# Minibinder changes against a DUF6916 family protein

The target is a DUF6916 family protein from Roseateles, possibly just one domain of it.

Target sequence: MEPSYPQHQTFAPLLGERFELQYAGGETLSAELIEARPLGKAWLEGGRAPFSLLFKGPSAPALPQQIFRLAHPALQALDVFLVPVEAHADGVRYEAVFN

Starting binder: HLSPEERRELANRLILELRNEIFDAVYELIEAGDPDIIEILKEYIRELRRVGRENRVSEVTVEQAVGYLIVIVARN

The two are predicted to dock like this:
Amino acid sequence: MEPSYPQHQTFAPLLGERFELQYAGGETLSAELIEARPLGKAWLEGGRAPFSLLFKGPSAPALPQQIFRLAHPALQALDVFLVPVEAHADGVRYEAVFN
Amino acid sequence: HLSPEERRELANRLILELRNEIFDAVYELIEAGDPDIIEILKEYIRELRRVGRENRVSEVTVEQAVGYLIVIVARN
Repeated sequence: MEPSYPQHQTFAPLLGERFELQYAGGETLSAELIEARPLGKAWLEGGRAPFSLLFKGPSAPALPQQIFRLAHPALQALDVFLVPVEAHADGVRYEAVFN
Repeated sequence: HLSPEERRELANRLILELRNEIFDAVYELIEAGDPDIIEILKEYIRELRRVGRENRVSEVTVEQAVGYLIVIVARN
């Protein structure tokens, strides 16, 4: 079954929870959802209201932008783009933008 | 004959590679100050969506690739 297209409200109740991010070779990385933010009106005609998520993963490894399989018990698995946007001593922040 | 999982991974890799190529082209247009960048971006988005449909890539995955391209243009 294909997953439903998520909305900002899909993720808002999961703020502060940990997600598993599966990447190359079946490896996984645990990251905390630290921000779910609406980005205003649809950017393109006929589009959805965009939003962003910010995940905090460990400081190492710092992974490049790629498609991860995002998993959480409350969700069907999703293949999502994450882009590292900041690296801090306490972890790397990854952004997902939903259009 | 690929498994459903192998087919999904191959299709996702195709979209990632195409998005990366588009990203590079868009970045060069931003740096050049190309006056047609918005129309060119729209054409790239249509192509990315078409390739996604043809290869049965999840709408979620395709639209996130699209969203990221829009964000990079909007932030520059």

All structures and binding effects here are computed estimates, with no experiment behind them.

## E59N+V60A+A65G+I70V

On binder helix 3, E59 forms a salt bridge with target R48, and both E59 and V60 lean on target Y5. A65 grazes target F81, while I70 rests against target W43 and L44.

The mutant's predicted affinity is far lower than the parent's, the parent being the best design so far. No reliable pose emerges. Trimming several side chains probably costs packing, and glycine may loosen the helix.

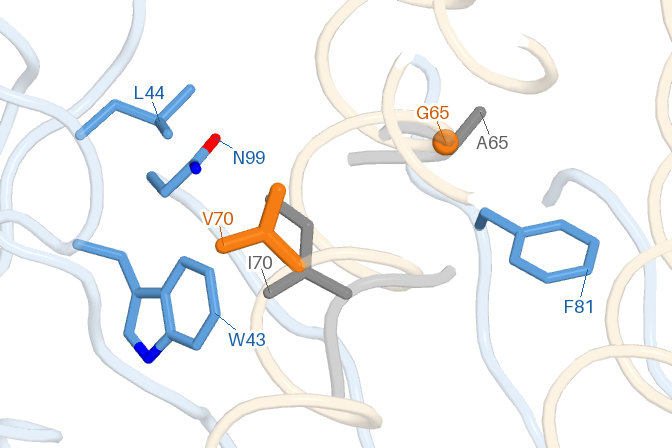
I70V and A65G near target W43, L44 and F81, with old side chains gray, new ones orange and target residues blue. Each close-up shows one of several predicted models, with close polar atoms joined by dashes; a bond that most other predictions lack is treated as absent in the text.

## T61A+V66K+G67L+R75S

Binder T61 contacts target I67 and hydrogen bonds to the target backbone at D79. V66 and G67 skim target N99, G67 also skims target W43 and V97, and R75 pairs with target E95.

Set against the parent, modeled affinity comes out far behind, without a dependable pose. Losing the threonine hydroxyl, losing the salt bridge or crowding position 67 could each contribute.

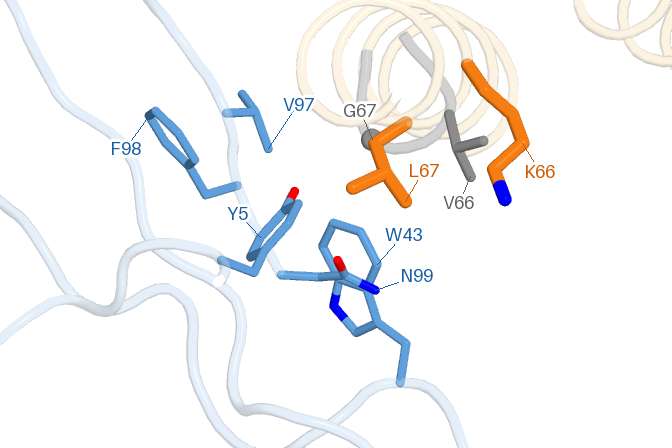
G67L and V66K with target W43, V97 and N99.

## E5P+I45M+A65E+G67S

E5, on binder helix 1, pairs with target R69. I45, on helix 2, only brushes target L44, and A65 and G67 sit lightly against the target.

This mutant is predicted to underperform the parent badly, and its placement is uncertain. Proline cannot keep the salt bridge, and the larger residues at 65 and 67 may lack room.

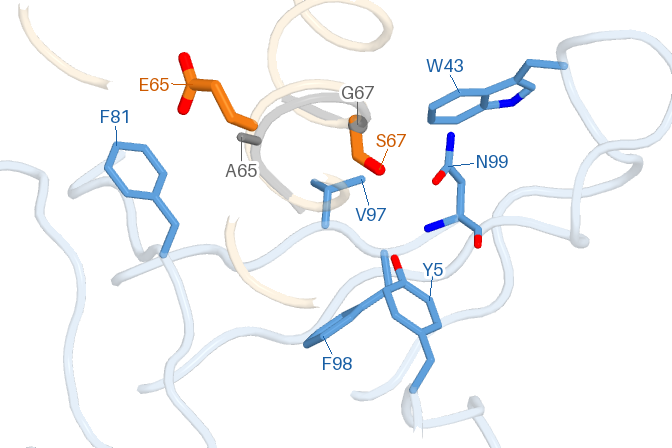
G67S and A65E with target W43, F81 and V97.

## E59P+T61F+Y68R+I70T

All four positions on binder helix 3 make contacts: E59 with target Y5 and R48, T61 with target I67 and D79, Y68 with target V83, and I70 with target W43 and L44.

Computed affinity is much lower than the parent's, with no trustworthy pose. Plausibly, a hydrophobic patch suits arginine and threonine poorly, while phenylalanine cannot replace T61's hydroxyl.

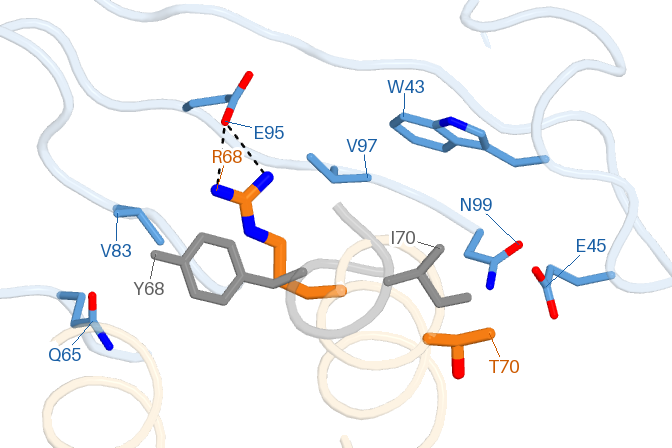
Y68R and I70T with target W43, V83 and V97.

## R49H

R49, on binder helix 2, lies at the fringe of target L44 and N99.

Predicted affinity comes out about even with the parent's. H49 makes no lasting contact, suggesting that the arginine contributes little. The change is not kept.

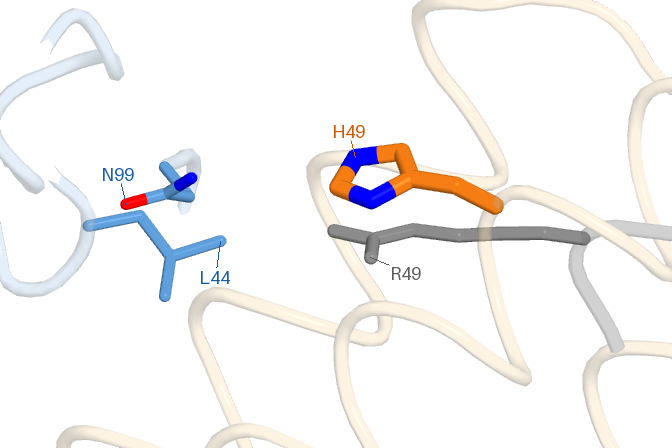
R49H beside target L44 and N99.

## N12K+T61Y+Q64Y+V66R

Binder N12 and T61 both hydrogen bond to target D79, and V66 grazes target N99. Q64 nestles among target V80, F81 and F98 and bonds to the F81 backbone.

In the model, this mutant falls far short of the parent and finds no convincing pose. Tyrosines may be too bulky for sites where smaller polar groups reach the target backbone.

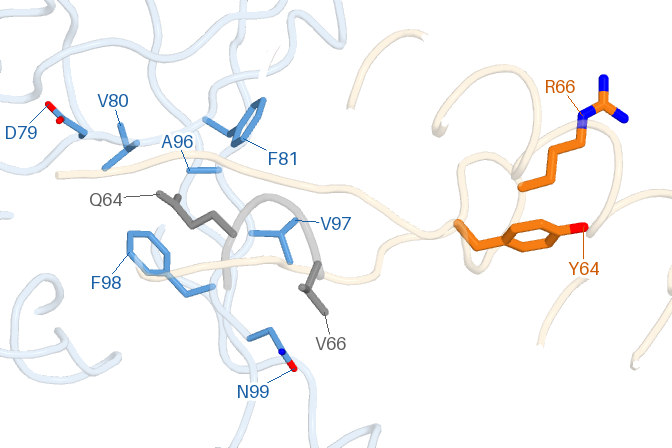
Q64Y and V66R laid onto the parent's pose, with target V80, F81, F98 and N99.

## I15Y+V66N

Binder I15 only brushes target F81, as V66 does target N99.

Expected affinity is far lower than the parent's, and the pose is unresolved. Such faint contacts don't explain the loss; these residues may instead support the binder's own fold.

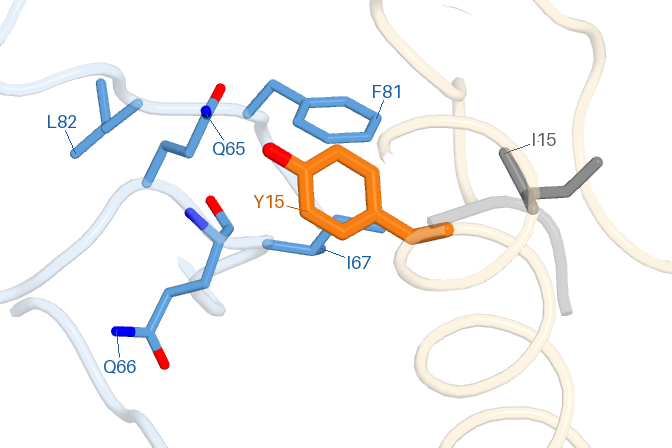
I15Y laid onto the parent's pose, near target Q66, I67 and F81.

## R8K+G67W

Binder R8 lies near the like-charged target R69, and G67 faces target W43, V97 and N99.

Modeled affinity comes out behind the parent's, with no reliable pose. Lysine preserves the charge, so tryptophan's bulk is the likelier culprit, though neither change is tested alone.

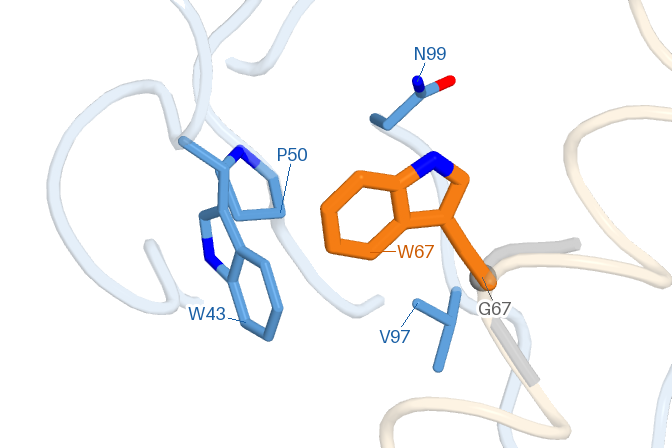
G67W with target W43, P50, V97 and N99.

## R19Y+E63K

Binder R19 hydrogen bonds to target Q65 and lies against target F81. E63 rests on target Y5 and hydrogen bonds to target N99.

This mutant is predicted to outperform the parent by a wide margin and becomes the new parent. Y19 keeps the F81 contact, and binder R8 now packs against target R69 and D79. K63 still touches target Y5 but sits near the positive target R48, and binder E59 loses its bridge to that arginine. Aromatic packing at 19 is a plausible source of the gain, but the pair leaves the credit unassigned.

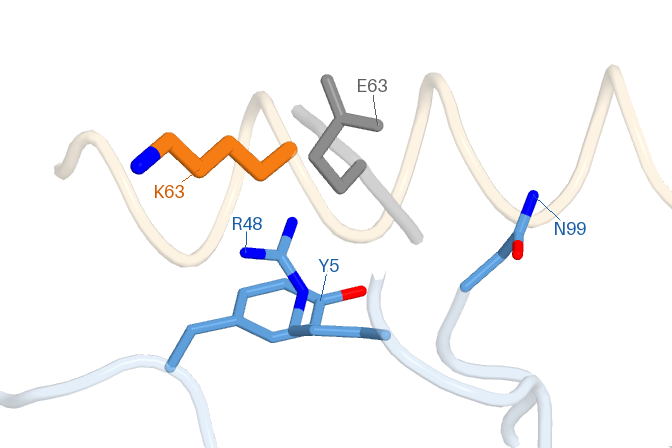
E63K with target Y5, R48 and N99.

## Y68Q

In the new parent, binder Y68 covers target V83 and V97 and hydrogen bonds to target E95.

Predicted affinity is higher than the parent's, so Q68 is carried forward. It lies against target A96 and V97 and bonds to the V97 backbone, while binder I70 regains contact with target L44. A slim amide probably suits this strand because it can reach backbone groups that the rigid ring does not bond to.

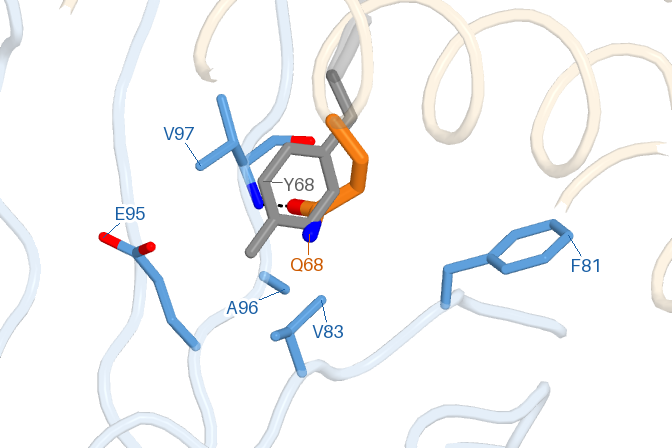
Y68Q with target V83, E95, A96 and V97.

## L16M+K63L

Binder L16 sits against target Q66 and F81, and K63 touches target Y5 near R48.

Computed affinity comes out behind the parent's. M16 additionally reaches target I67, and L63 keeps the Y5 contact without the charge repulsion. Those contacts look favorable and leave the loss unexplained.

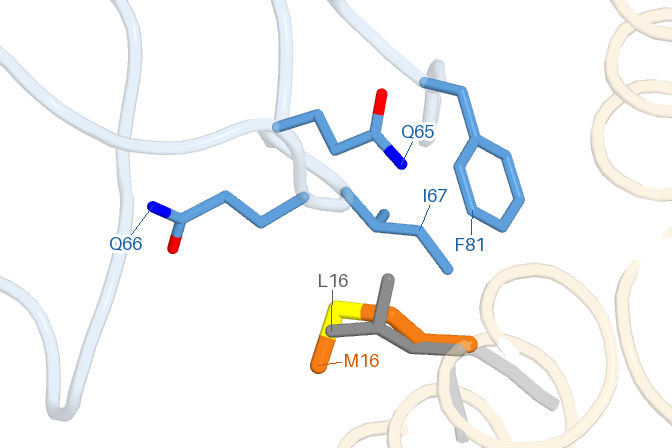
L16M with target Q66, I67 and F81.

## V60S+G67T+I70E+V71R

Binder V60 contacts target P3 and Y5. I70 covers target W43 and L44, V71 covers target W43 and V97, and G67 skims the same patch.

This mutant is predicted to underperform the parent heavily. S60 and E70 hardly reach the target, while T67 presses against target V97 and N99. R71 pairs with target E95 but also approaches target R37. The new salt bridge apparently cannot make up for the lost hydrophobic packing on target Y5, W43 and L44.

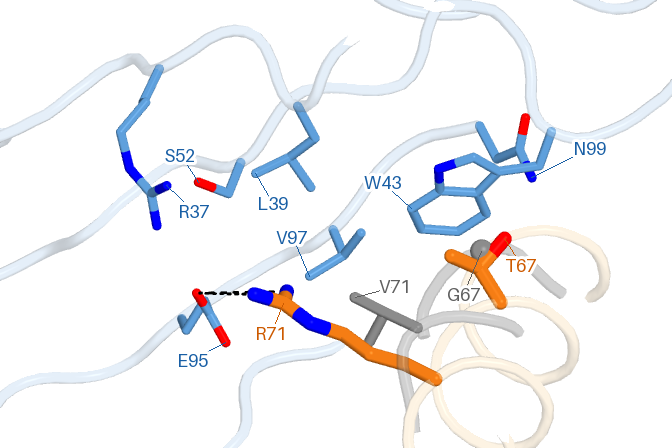
V71R and G67T with target R37, W43, E95 and V97.

## N12E

Binder N12 rests on target I67 and hydrogen bonds to target D79.

Modeled affinity is far lower than the parent's. E12 still touches I67, but it puts a carboxylate beside D79 and loses the hydrogen bond. With only one change, the inference is fairly direct: a donor has been traded for charge repulsion.

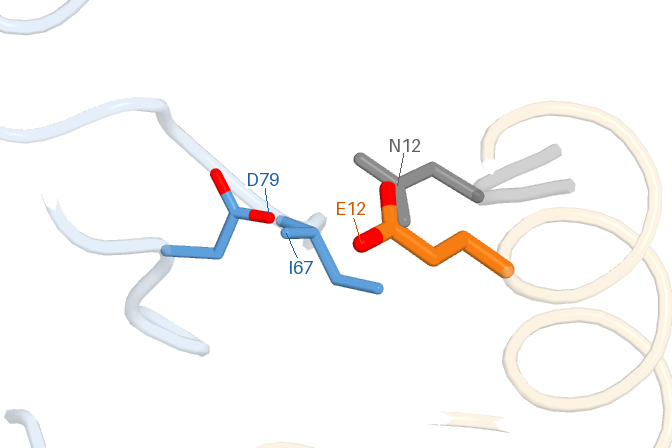
N12E with target I67 and D79.

## N12Q+F23R+K63E+Q64N

Binder N12 contacts target I67 and D79, F23 leans on target Q65, and K63 lies by target Y5 and R48. Q64 packs among target V80, F81 and F98 and bonds to the target backbone at F81 and V97.

Predicted affinity comes out ahead, making this the parent. Q12 keeps both contacts and R23 hydrogen bonds to target Q65. The restored E63 regains its bond to target N99 and removes the repulsion with R48. The shorter N64 holds both backbone bonds despite less packing.

No single change can claim the gain. Still, glutamine has glutamate's length, so charge rather than size probably explains the N12E result.

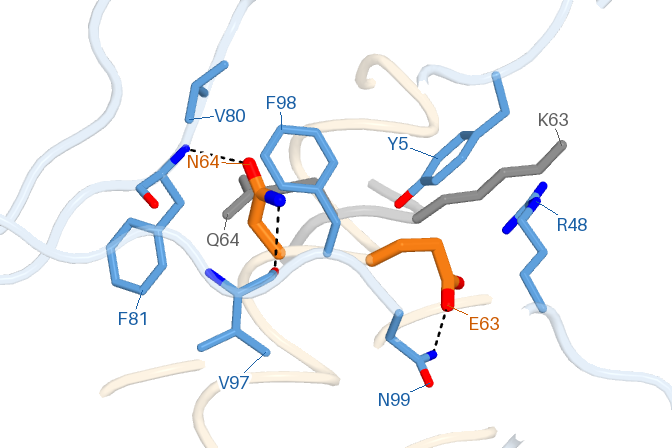
Q64N and K63E with target R48, F81, V97 and N99.

## S3T+E17R

Binder S3, in a loop, and E17, on helix 1, have no persistent target contacts.

This mutant roughly matches the parent in predicted binding. Neither new side chain engages the target, which likely explains the tie, and neither is kept.

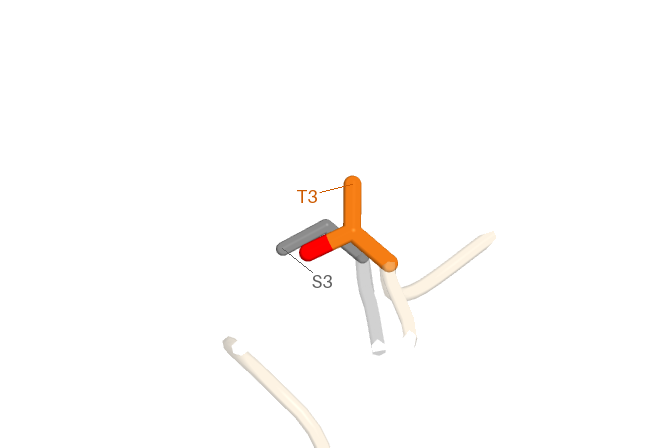
S3T, with no target residue close enough to draw.

## L16F+G67F

Binder L16 now packs against target I67 and F81, while G67 still skims target W43, V97 and N99.

Expected affinity is much lower than the parent's. F16 trades target I67 for Q65 and Q66, and F67 contacts target W43, P50, V97, F98 and N99. Meanwhile, binder T61 loses its backbone-to-backbone bond with target D79, and binder I45 and V60 lose packing. The ring at 67 may wedge the helix away, although F16 could share the blame.

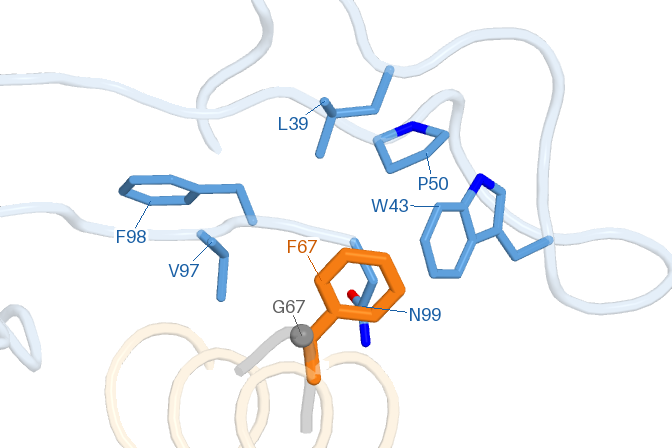
G67F with target W43, P50, V97, F98 and N99.

## Q12I+R49F+E59V+V60F

Binder Q12 bonds to target D79, R49 grazes target L44 and N99, and E59 pairs with target R48. V60 fits against target Y5, V80 and F98.

Computed affinity comes out far behind the parent's, without a credible pose. I12 and V59 cannot make the old polar interactions, and phenylalanine may overfill the valine's site.

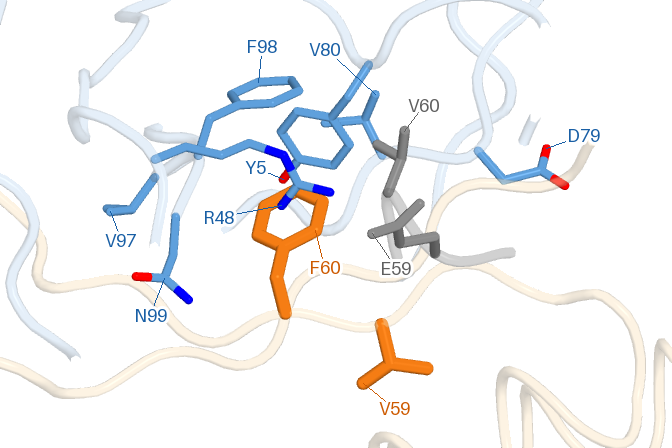
V60F and E59V laid onto the parent's pose, with target Y5, R48, V80 and F98.

## E17R

Binder E17 has no lasting contact with the target.

The mutant is predicted to bind about as well as the parent, which stays. R17 also makes no lasting contact, so even a charge reversal seems to matter little here.

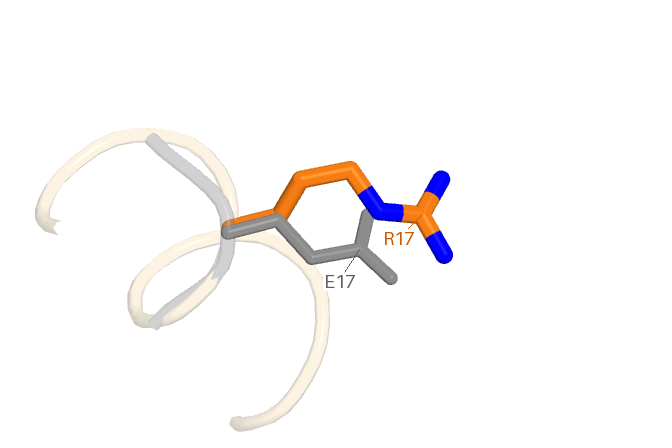
E17R, with no target residue near enough to show.

## What the predictions favor

The best design carries N12Q+R19Y+F23R+Q64N+Y68Q, with position 63 back to glutamate. It has a confidently modeled interface and is predicted to bind far better than the start.

Final binder: HLSPEERRELAQRLILELYNEIRDAVYELIEAGDPDIIEILKEYIRELRRVGRENRVSEVTVENAVGQLIVIVARN

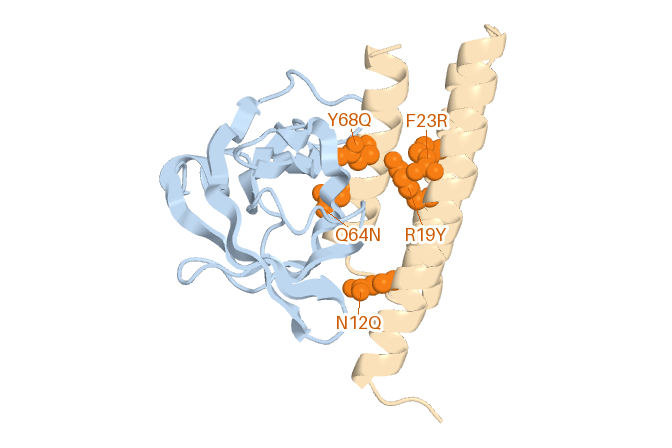
The final complex, with the target pale blue, the binder pale orange and changed side chains as orange spheres.

Binder helices 1 and 3 carry most of the interface. The predictions favor compact polar residues that reach the target's strand backbone: T61 at target D79, N64 at target F81 and V97, and Q68, which ends up bonding at target E95. Around them, binder L16 and Y19 cover target F81, V60 meets target Y5, V80 and F98, and I70 and V71 cover target W43.

Binder position 12 favors a neutral amide facing target D79. At the edges, the best design pairs binder R8 with target D79, E59 with target R48 and R75 with target E95, while binder R23 and E63 hydrogen bond to target Q65 and N99, respectively.

The predictions argue against an acid at binder position 12 and against polar replacements for the hydrophobic residues at 60, 70 and 71. They also favor keeping G67: every mutant with a side chain there fares worse, though each carries other changes too. The changes tried at binder positions 3, 17 and 49, apart from R49F within a larger set, make little predicted difference.